Substitutions in an antibody Fv against an AlpA family transcriptional regulator

The starting design is an antibody Fv modelled against a largely helical patch of an AlpA family transcriptional regulator. Every structure, contact and outcome described here comes from computational prediction, not measurement.

Target: MNTQEAVAVPFSPYVDESFAASIFSWDMKRLYYMQSYNSFPIPIRCAEMLVIRTDDLVRWALNRRYGVTRYEFE

Starting design: VH: EVQLVQSGAEVKKPGASVKVSCKASGYTFTDDWIHWVRQAPGQGLEWIGGINPKSGKAIYRRKFQGRVTMTADTSTSTVYMELSSLRSEDTAVYYCARLYDITLDYWGQGTLVTVSS VL: DVQVTQSPSSLSASVGDRVTITCRSSQSLDDEYDFSSLSWYLHKPGKAPQLLIYETDNLESGVPDRFSGSGSGTDFTLTISSLQPEDFATYYCMQLSVDDVTFGQGTKVEIK

Here is the predicted structure of the unmutated complex.
């Protein structure tokens, strides 16, 4: 990608990994690669689910020169 | 501005070791892996390995496994590559490079290591 | 380890020529399980390598649009549509995957 575009991150405090990947238009194998080799946020356990803090996604994206917009579901 | 500044040229005898440093600036040192690539005279680019400065985890090309050690010092934002049991074939320019996203986007100036009897 | 083979090893060309360099990987970059990508670098003596193309066909910022990339699976191509004097250099493809980085052997582009 020659130019970093804005990504849209929901105000929800958490998202799962597949949603996090979709924010950047990545498939899951790219997301796992970015977690291993580019410091992309890894999930935390929340009950029976693995979730990523959206604040961490925003921080990571801004450090990588993405623009970030926020939105609420509905 | 991202910069990778390497230590100076080295002359070594066969069987010795060499340790090349790579000091990073202009970005958050622990965010990105640093890789090492060399070029022997008349030859192409050859990847040696890479290190995650945050965890200290390193990966090495199989050919170099057992002879190379990569370390990172977060207090000085510096990565080191040590190559042991040197042979004349190890004569090369050694580069450090930052893995950013999926590419090596910034490279050090190169360090000439000469191995001669 | 993945093997990556470039062809030709060298070529002679004139300013204005269309140049095509190919890169073949021993394993498909379309693996379902593990991420991999192919990129192209330019290298001149006494200078550090310079990124041209990432992820097969994406032009790096500041690189002239006479450079383009294509390919999939195991077969990839770098094309220079109209060779310029500053383009005489050695070109490398690079395959990046989990725990492995592999450069092709290089293609030296020389003035005819």
């Amino acid at each position: 990608m020659n130019t970093q575009e804005a990504v849209a991150v929901p105000f929800s405090p958490y998202v799962d990994e597949s949603f996090a990947a979709s924010i950047f238009s990545w498939d899951m194998k790219r997301l796992y690669y970015m977690q291993s080799y580019n410091s992309f946020p890894i999930p935390i356990r929340c009950a029976e689910m693995l979730v990523i803090r959206t604040d961490d996604l925003v921080r990571w994206a801004l450090n990588r020169r993405y623009g970030v917009t926020r939105y609420e579901f509905e | 501005e991202v910069q990778l500044v390497q230590s100076g040229a080295e002359v070594k005898k066969p069987g010795a070791s060499v340790k090349v440093s790579c000091k990073a600036s202009g970005y958050t040192f622990t965010d990105d892996w640093i890789h090492w690539v060399r070029q022997a005279p008349g030859q192409g680019l050859e990847w040696i390995g890479g290190i995650n400065p945050k965890s200290g985890k390193a990966i090495y090309r199989r050919k170099f496994q057992g002879r190379v050690t990569m370390t990172a010092d977060t207090s000085t934002s510096t990565v080191y590559m040590e190559l042991s049991s040197l042979r004349s074939e190890d004569t090369a320019v050694y580069y450090c490079a930052r893995l950013y996203d999926i590419t090596l986007d910034y490279w050090g100036q190169g360090t000439l290591v000469t191995v001669s009897s | 380890d993945v093997q990556v083979t470039q062809s030709p090893s060298s070529l002679s060309a004139s300013v204005g020529d269309r140049v095509t360099i190919t890169c073949r990987s021993s394993q498909s970059l379309d693996d379902e399980y593990d991420f991999s990508s192919l990129s192209w670098y330019l290298h001149k003596p006494g200078k550090a390598p310079q990124l041209l193309i990432y992820e097969t066909d994406n032009l790096e910022s500041g690189v002239p649009d006479r450079f383009s990339g294509s390919g999939s699976g195991t077969d990839f191509t770098l094309t220079i549509s109209s060779l310029q004097p500053e383009d005489f250099a050695t070109y490398y493809c690079m395959q990046l995957s989990v725990d492995d980085v592999t450069f092709g052997q290089g293609t030296k582009v020389e003035i005819k």

HC and LC mark the binder's heavy and light chains, each numbered sequentially. Around target R64, HC D32 forms a salt bridge, HC Y100 packs, and HC D31 makes a backbone hydrogen bond. Target R30 pairs with HC D101 and LC E55. Target Y33 meets HC I102, LC F35 and LC L96, while target Y37 meets HC W33 and LC D99. Each trial alters the parent, meaning the best design so far.

Q: What does LC F35W do in CDR-L1?

A: The calculation disfavors it. Phenylalanine lies against target K29, R30 and Y33, whereas the tryptophan variant cannot be placed reliably. The double ring may be too large for this spot.

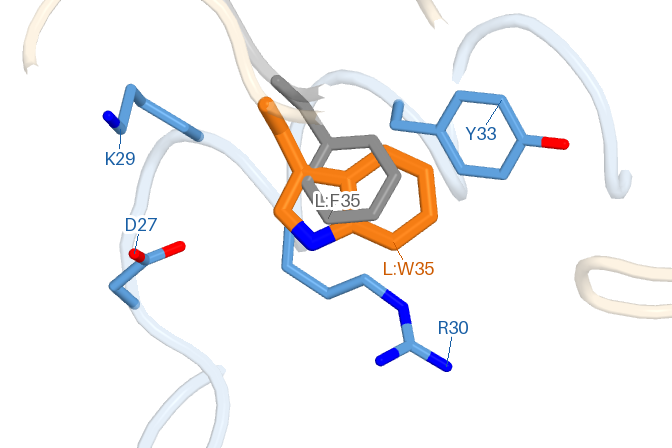
LC F35W with target K29, R30 and Y33, showing the old side chain in gray, the new in orange and target residues in blue. Only one of the repeated predictions is pictured each time, with dashes for its possible hydrogen bonds; some don't hold up in repeat predictions, and the text doesn't count them.

Q: How does LC D31Y, in the same loop, fare?

A: It makes little difference, and the parent stays. The backbone hydrogen bond from this position to target K29 disappears, but neighboring LC E32 forms one, which may compensate.

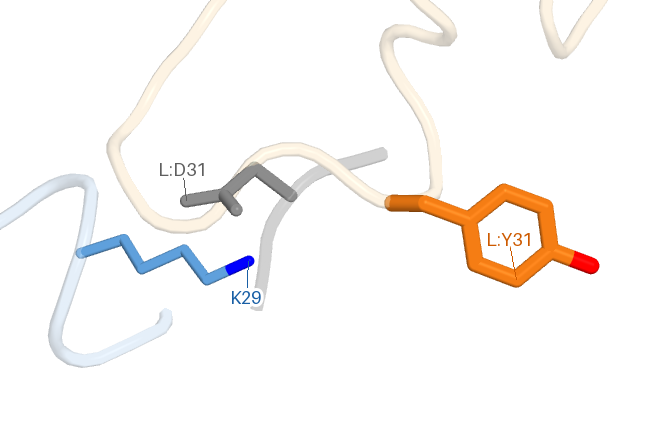
LC D31Y with target K29.

Q: What follows from HC T103G in CDR-H3?

A: The calculation is indifferent, so threonine stays. Neither residue has a lasting target contact. Elsewhere, HC D31 gains a salt bridge to target R64 and HC I102 meets target R30, while LC D99 loses its backbone hydrogen bond to target Y37.

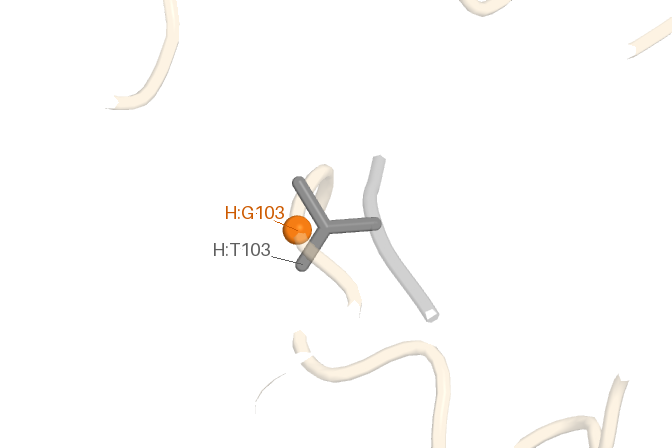
HC T103G, with no target residue close enough to draw.

Q: What about LC E60Y in CDR-L2?

A: It comes out about level and is not kept. Glutamate has no stable contact, and tyrosine only grazes target N2, suggesting a peripheral site. HC I102 gains packing against target R30, while HC W33 loses its hydrogen bond to target S36.

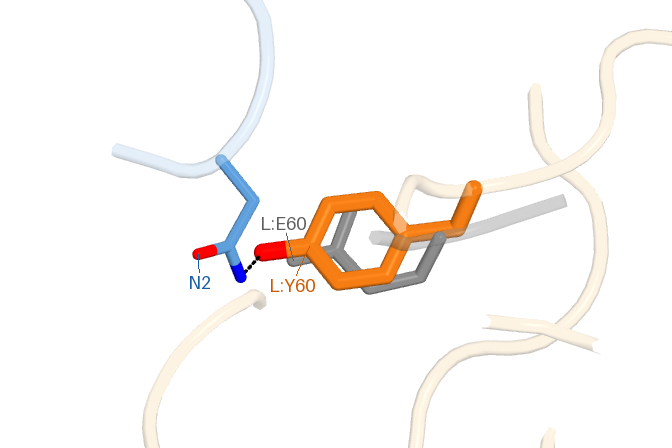
LC E60Y with target N2.

Q: How does the design respond to HC I102Y in CDR-H3?

A: This substitution is strongly disfavored. Isoleucine rests against target Y33; with tyrosine, no dependable binding arrangement emerges. An aromatic ring probably needs more room than the target helix leaves.

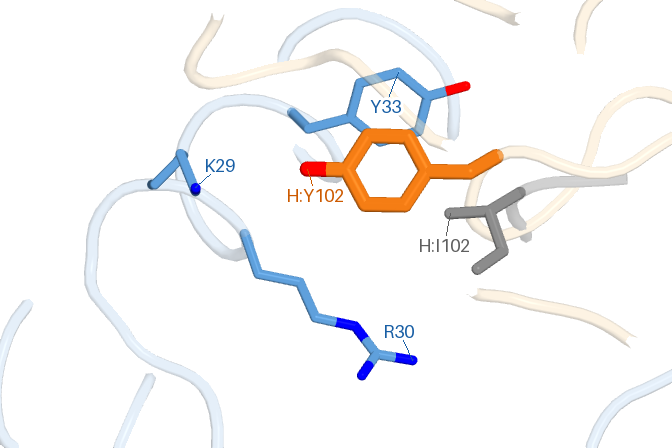
HC I102Y with target K29, R30 and Y33.

Q: What is the effect of HC Y100F in CDR-H3?

A: The calculation favors it, and it becomes the parent. Tyrosine packs against target R64 and hydrogen bonds to its backbone. Phenylalanine gives up that bond but lies against both target R64 and R65, and HC I102 gains contact with target R30. Removing the hydroxyl may let the ring settle better along the arginines.

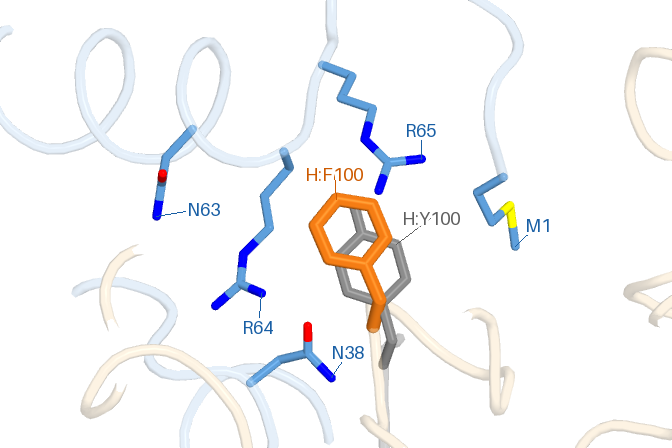
HC Y100F with target N63, R64 and R65.

Q: What does HC I102F do in this parent?

A: It is heavily disfavored. Isoleucine packs against target R30 here, and the variant has no trustworthy placement. Since tyrosine and phenylalanine fare alike, ring bulk is a likelier cause than the hydroxyl.

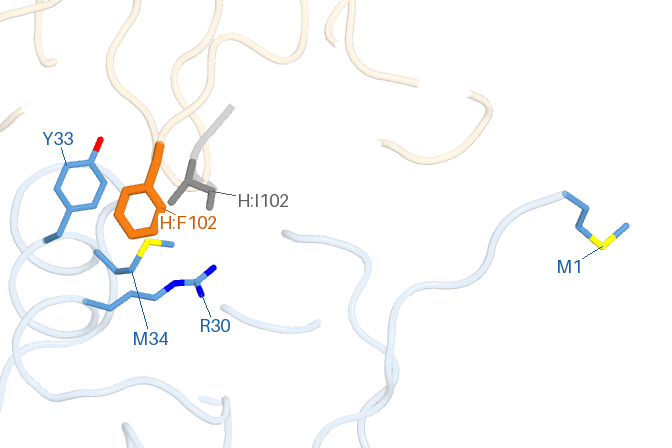
HC I102F with target R30, Y33 and M34.

Q: How does HC F100D compare?

A: The calculation strongly disfavors it. The ring that lies along target R64 and R65 is gone, and the complex becomes uncertain. An acid might seem a natural partner for arginines, but this position appears to need a broad packing surface.

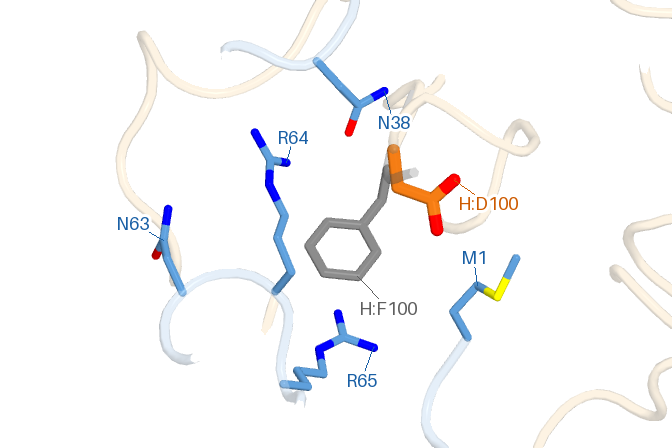
HC F100D laid onto the parent's pose, with target N63, R64 and R65.

Q: What happens with HC D101Y in CDR-H3?

A: It is disfavored by a wide margin. Aspartate makes a salt bridge to target R30 and a backbone hydrogen bond to target N38; the tyrosine variant cannot be positioned with confidence. Lost charge, added bulk or both could be responsible.

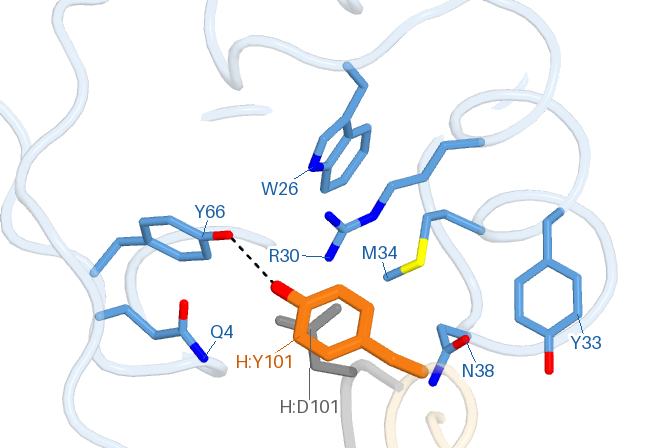
HC D101Y with target R30, Y33, M34 and N38.

Q: And HC L99K, in the same loop?

A: The calculation sharply disfavors it. Leucine only brushes target Y33, Y37 and N38, yet lysine leaves no reliable complex. Such light contacts hardly explain the result, though a charge may be hard to accommodate at the loop's base.

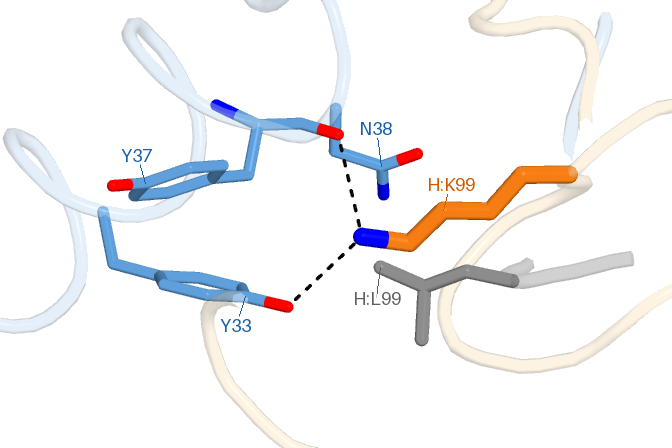
HC L99K with target Y33, Y37 and N38.

Q: What comes of HC D32Y in CDR-H1?

A: It is favored and joins HC Y100F in the parent. The salt bridge to target R64 gives way to a hydrogen bond and packing with the same residue. Arginine's flat, charged end can lie well against an aromatic ring, which may explain the gain. HC D101 also adds a backbone hydrogen bond to target Y33, and HC I102 shifts from target R30 to Y33.

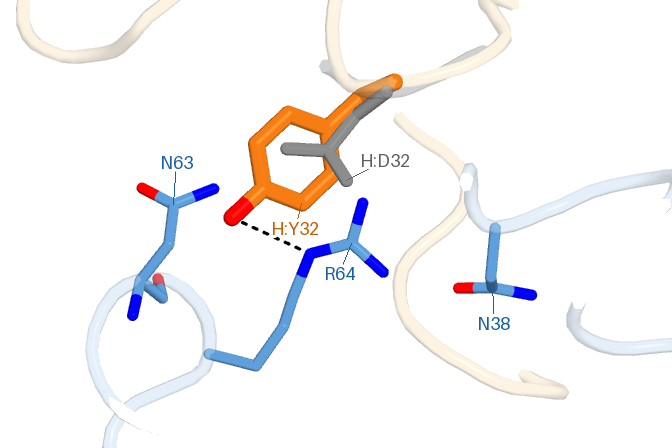
HC D32Y with target N38, N63 and R64.

Q: How does LC E60S fare in CDR-L2?

A: It is neither favored nor disfavored, and glutamate remains. Neither side chain holds a target contact, consistent with the neutral result for tyrosine here.

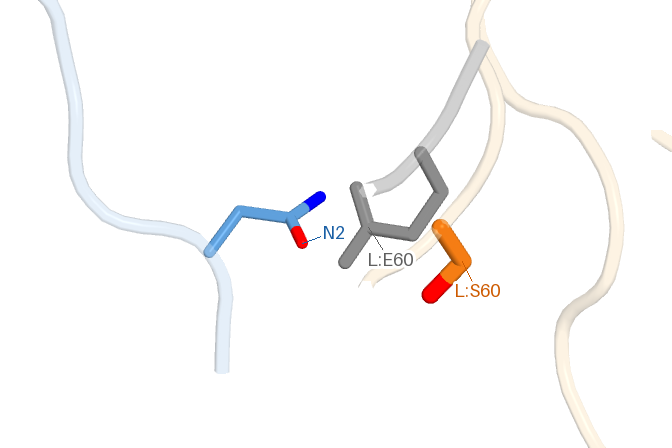
LC E60S with target N2.

Q: What does HC T28S do in CDR-H1?

A: The outcome is essentially unchanged, so the parent stands. Threonine just reaches target N63, and serine makes no persistent contact. That glancing touch seems to contribute little.

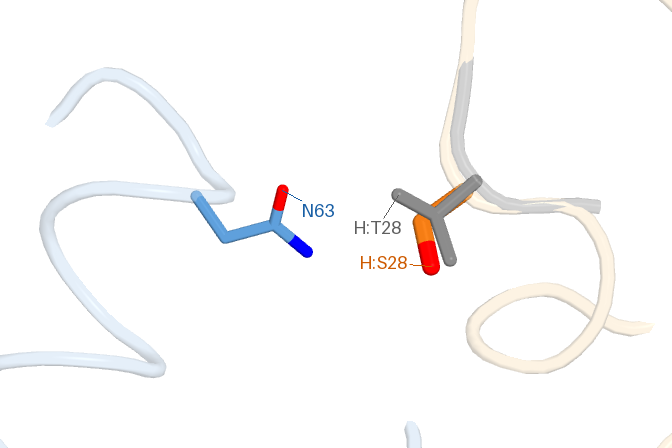
HC T28S with target N63.

Q: What happens when LC D31Y is made in the current parent?

A: Again the calculation has no preference, and aspartate stays. The backbone hydrogen bond to target K29 passes to LC E32 as before. This time LC D99 also loses its backbone hydrogen bond to target Y37.

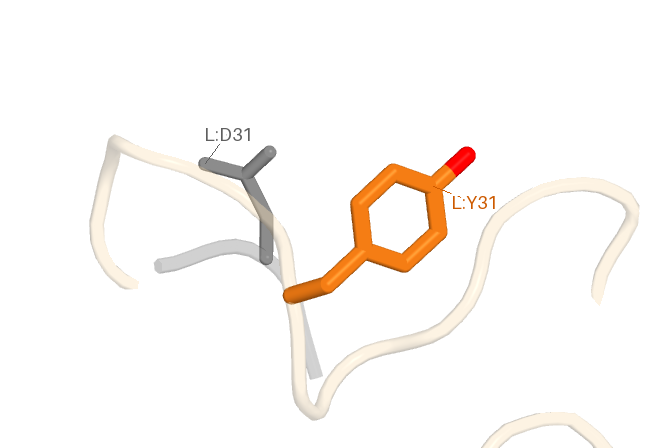
LC D31Y, with no target residue within drawing distance.

Q: What is the result of HC W33D in CDR-H1?

A: The calculation disfavors it. Tryptophan packs against target Y37 and hydrogen bonds to the backbone of target S36. Aspartate still meets target Y37, now joined by LC V98, but the hydrogen bond is lost. The indole's donor group, its broad surface or both probably matter.

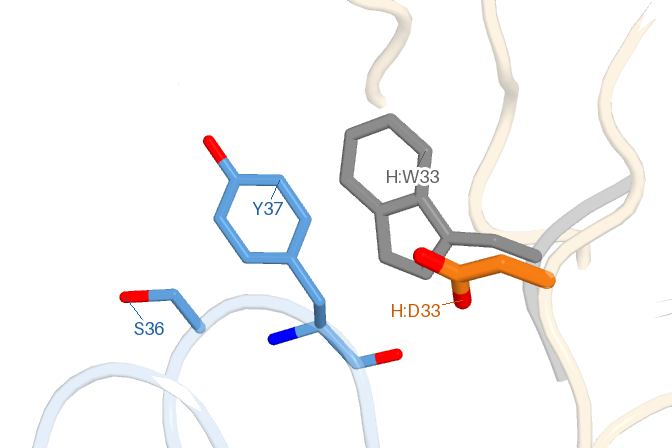
HC W33D with target S36 and Y37.

Q: How does HC I102T in CDR-H3 compare?

A: It is favored and carried forward. Isoleucine packs against target Y33, while threonine only skims target R30 and Y33. Next door, HC D101 switches its salt bridge from target R30 to R64 and stops packing against target M34, and HC D31 loses its backbone hydrogen bond to target R64. The contacts alone do not explain the gain. A smaller side chain may let the loop sit more comfortably, which would fit the results for both aromatics here.

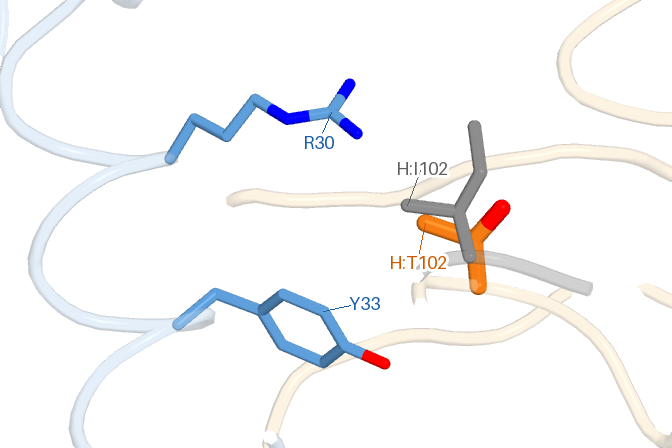
HC I102T with target R30 and Y33.

Q: What follows from HC L99I in CDR-H3?

A: It is strongly disfavored, so leucine stays. In this parent leucine packs against target Y37, whereas isoleucine only grazes target Y33 and Y37, although HC D31 regains its backbone hydrogen bond to target R64. Together with the lysine result, this suggests that leucine's particular shape matters.

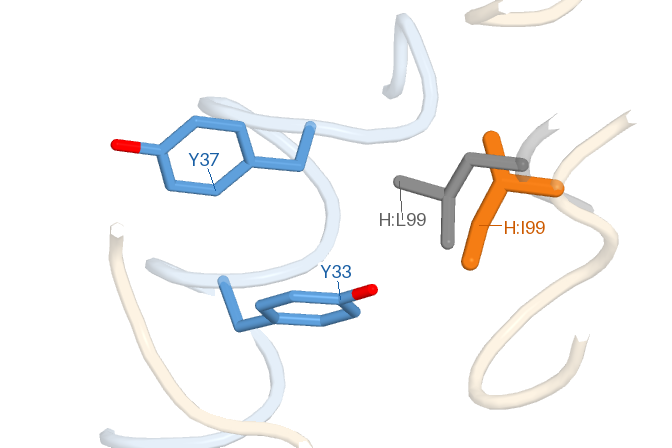
HC L99I with target Y33 and Y37.

The best design overall is HC D32Y + HC Y100F + HC I102T, with the light chain unchanged. The calculation strongly favors it over the start, though confidence in its predicted interface is only moderate.

Final design: VH: EVQLVQSGAEVKKPGASVKVSCKASGYTFTDYWIHWVRQAPGQGLEWIGGINPKSGKAIYRRKFQGRVTMTADTSTSTVYMELSSLRSEDTAVYYCARLFDTTLDYWGQGTLVTVSS VL: DVQVTQSPSSLSASVGDRVTITCRSSQSLDDEYDFSSLSWYLHKPGKAPQLLIYETDNLESGVPDRFSGSGSGTDFTLTISSLQPEDFATYYCMQLSVDDVTFGQGTKVEIK

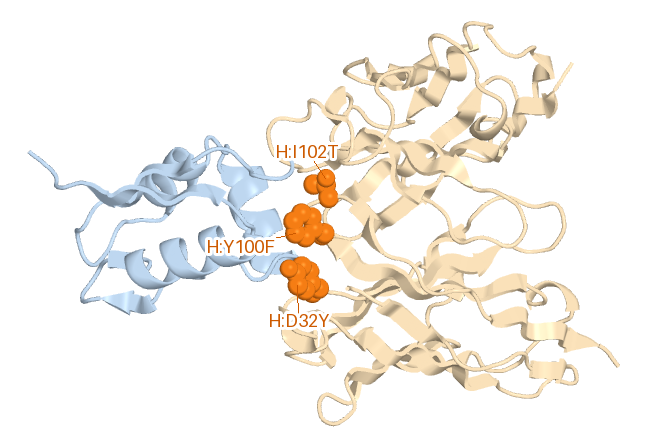
The final complex, with the target pale blue, the binder pale orange and side chains that differ from the start as orange spheres.

The predictions favor a binder that surrounds target R64 with tyrosine at HC 32, phenylalanine at HC 100 and aspartate at HC 101. At target Y37 they favor leucine at HC 99 and tryptophan at HC 33, which also bonds to the backbone of target S36. Beside target R30 and Y33, they prefer phenylalanine at LC 35 and a small residue, threonine, at HC 102. LC E55, LC L96 and LC D99 contact target R30, Y33 and Y37 respectively, and HC D31 bonds to target S39, but these binder positions are untested.

The predictions argue against aromatics at HC 102, tyrosine at HC 101, tryptophan at LC 35, aspartate in place of the rings at HC 33 and HC 100, and lysine or even isoleucine at HC 99. The substitutions tried at HC 28, HC 103, LC 31 and LC 60 leave predicted binding about the same.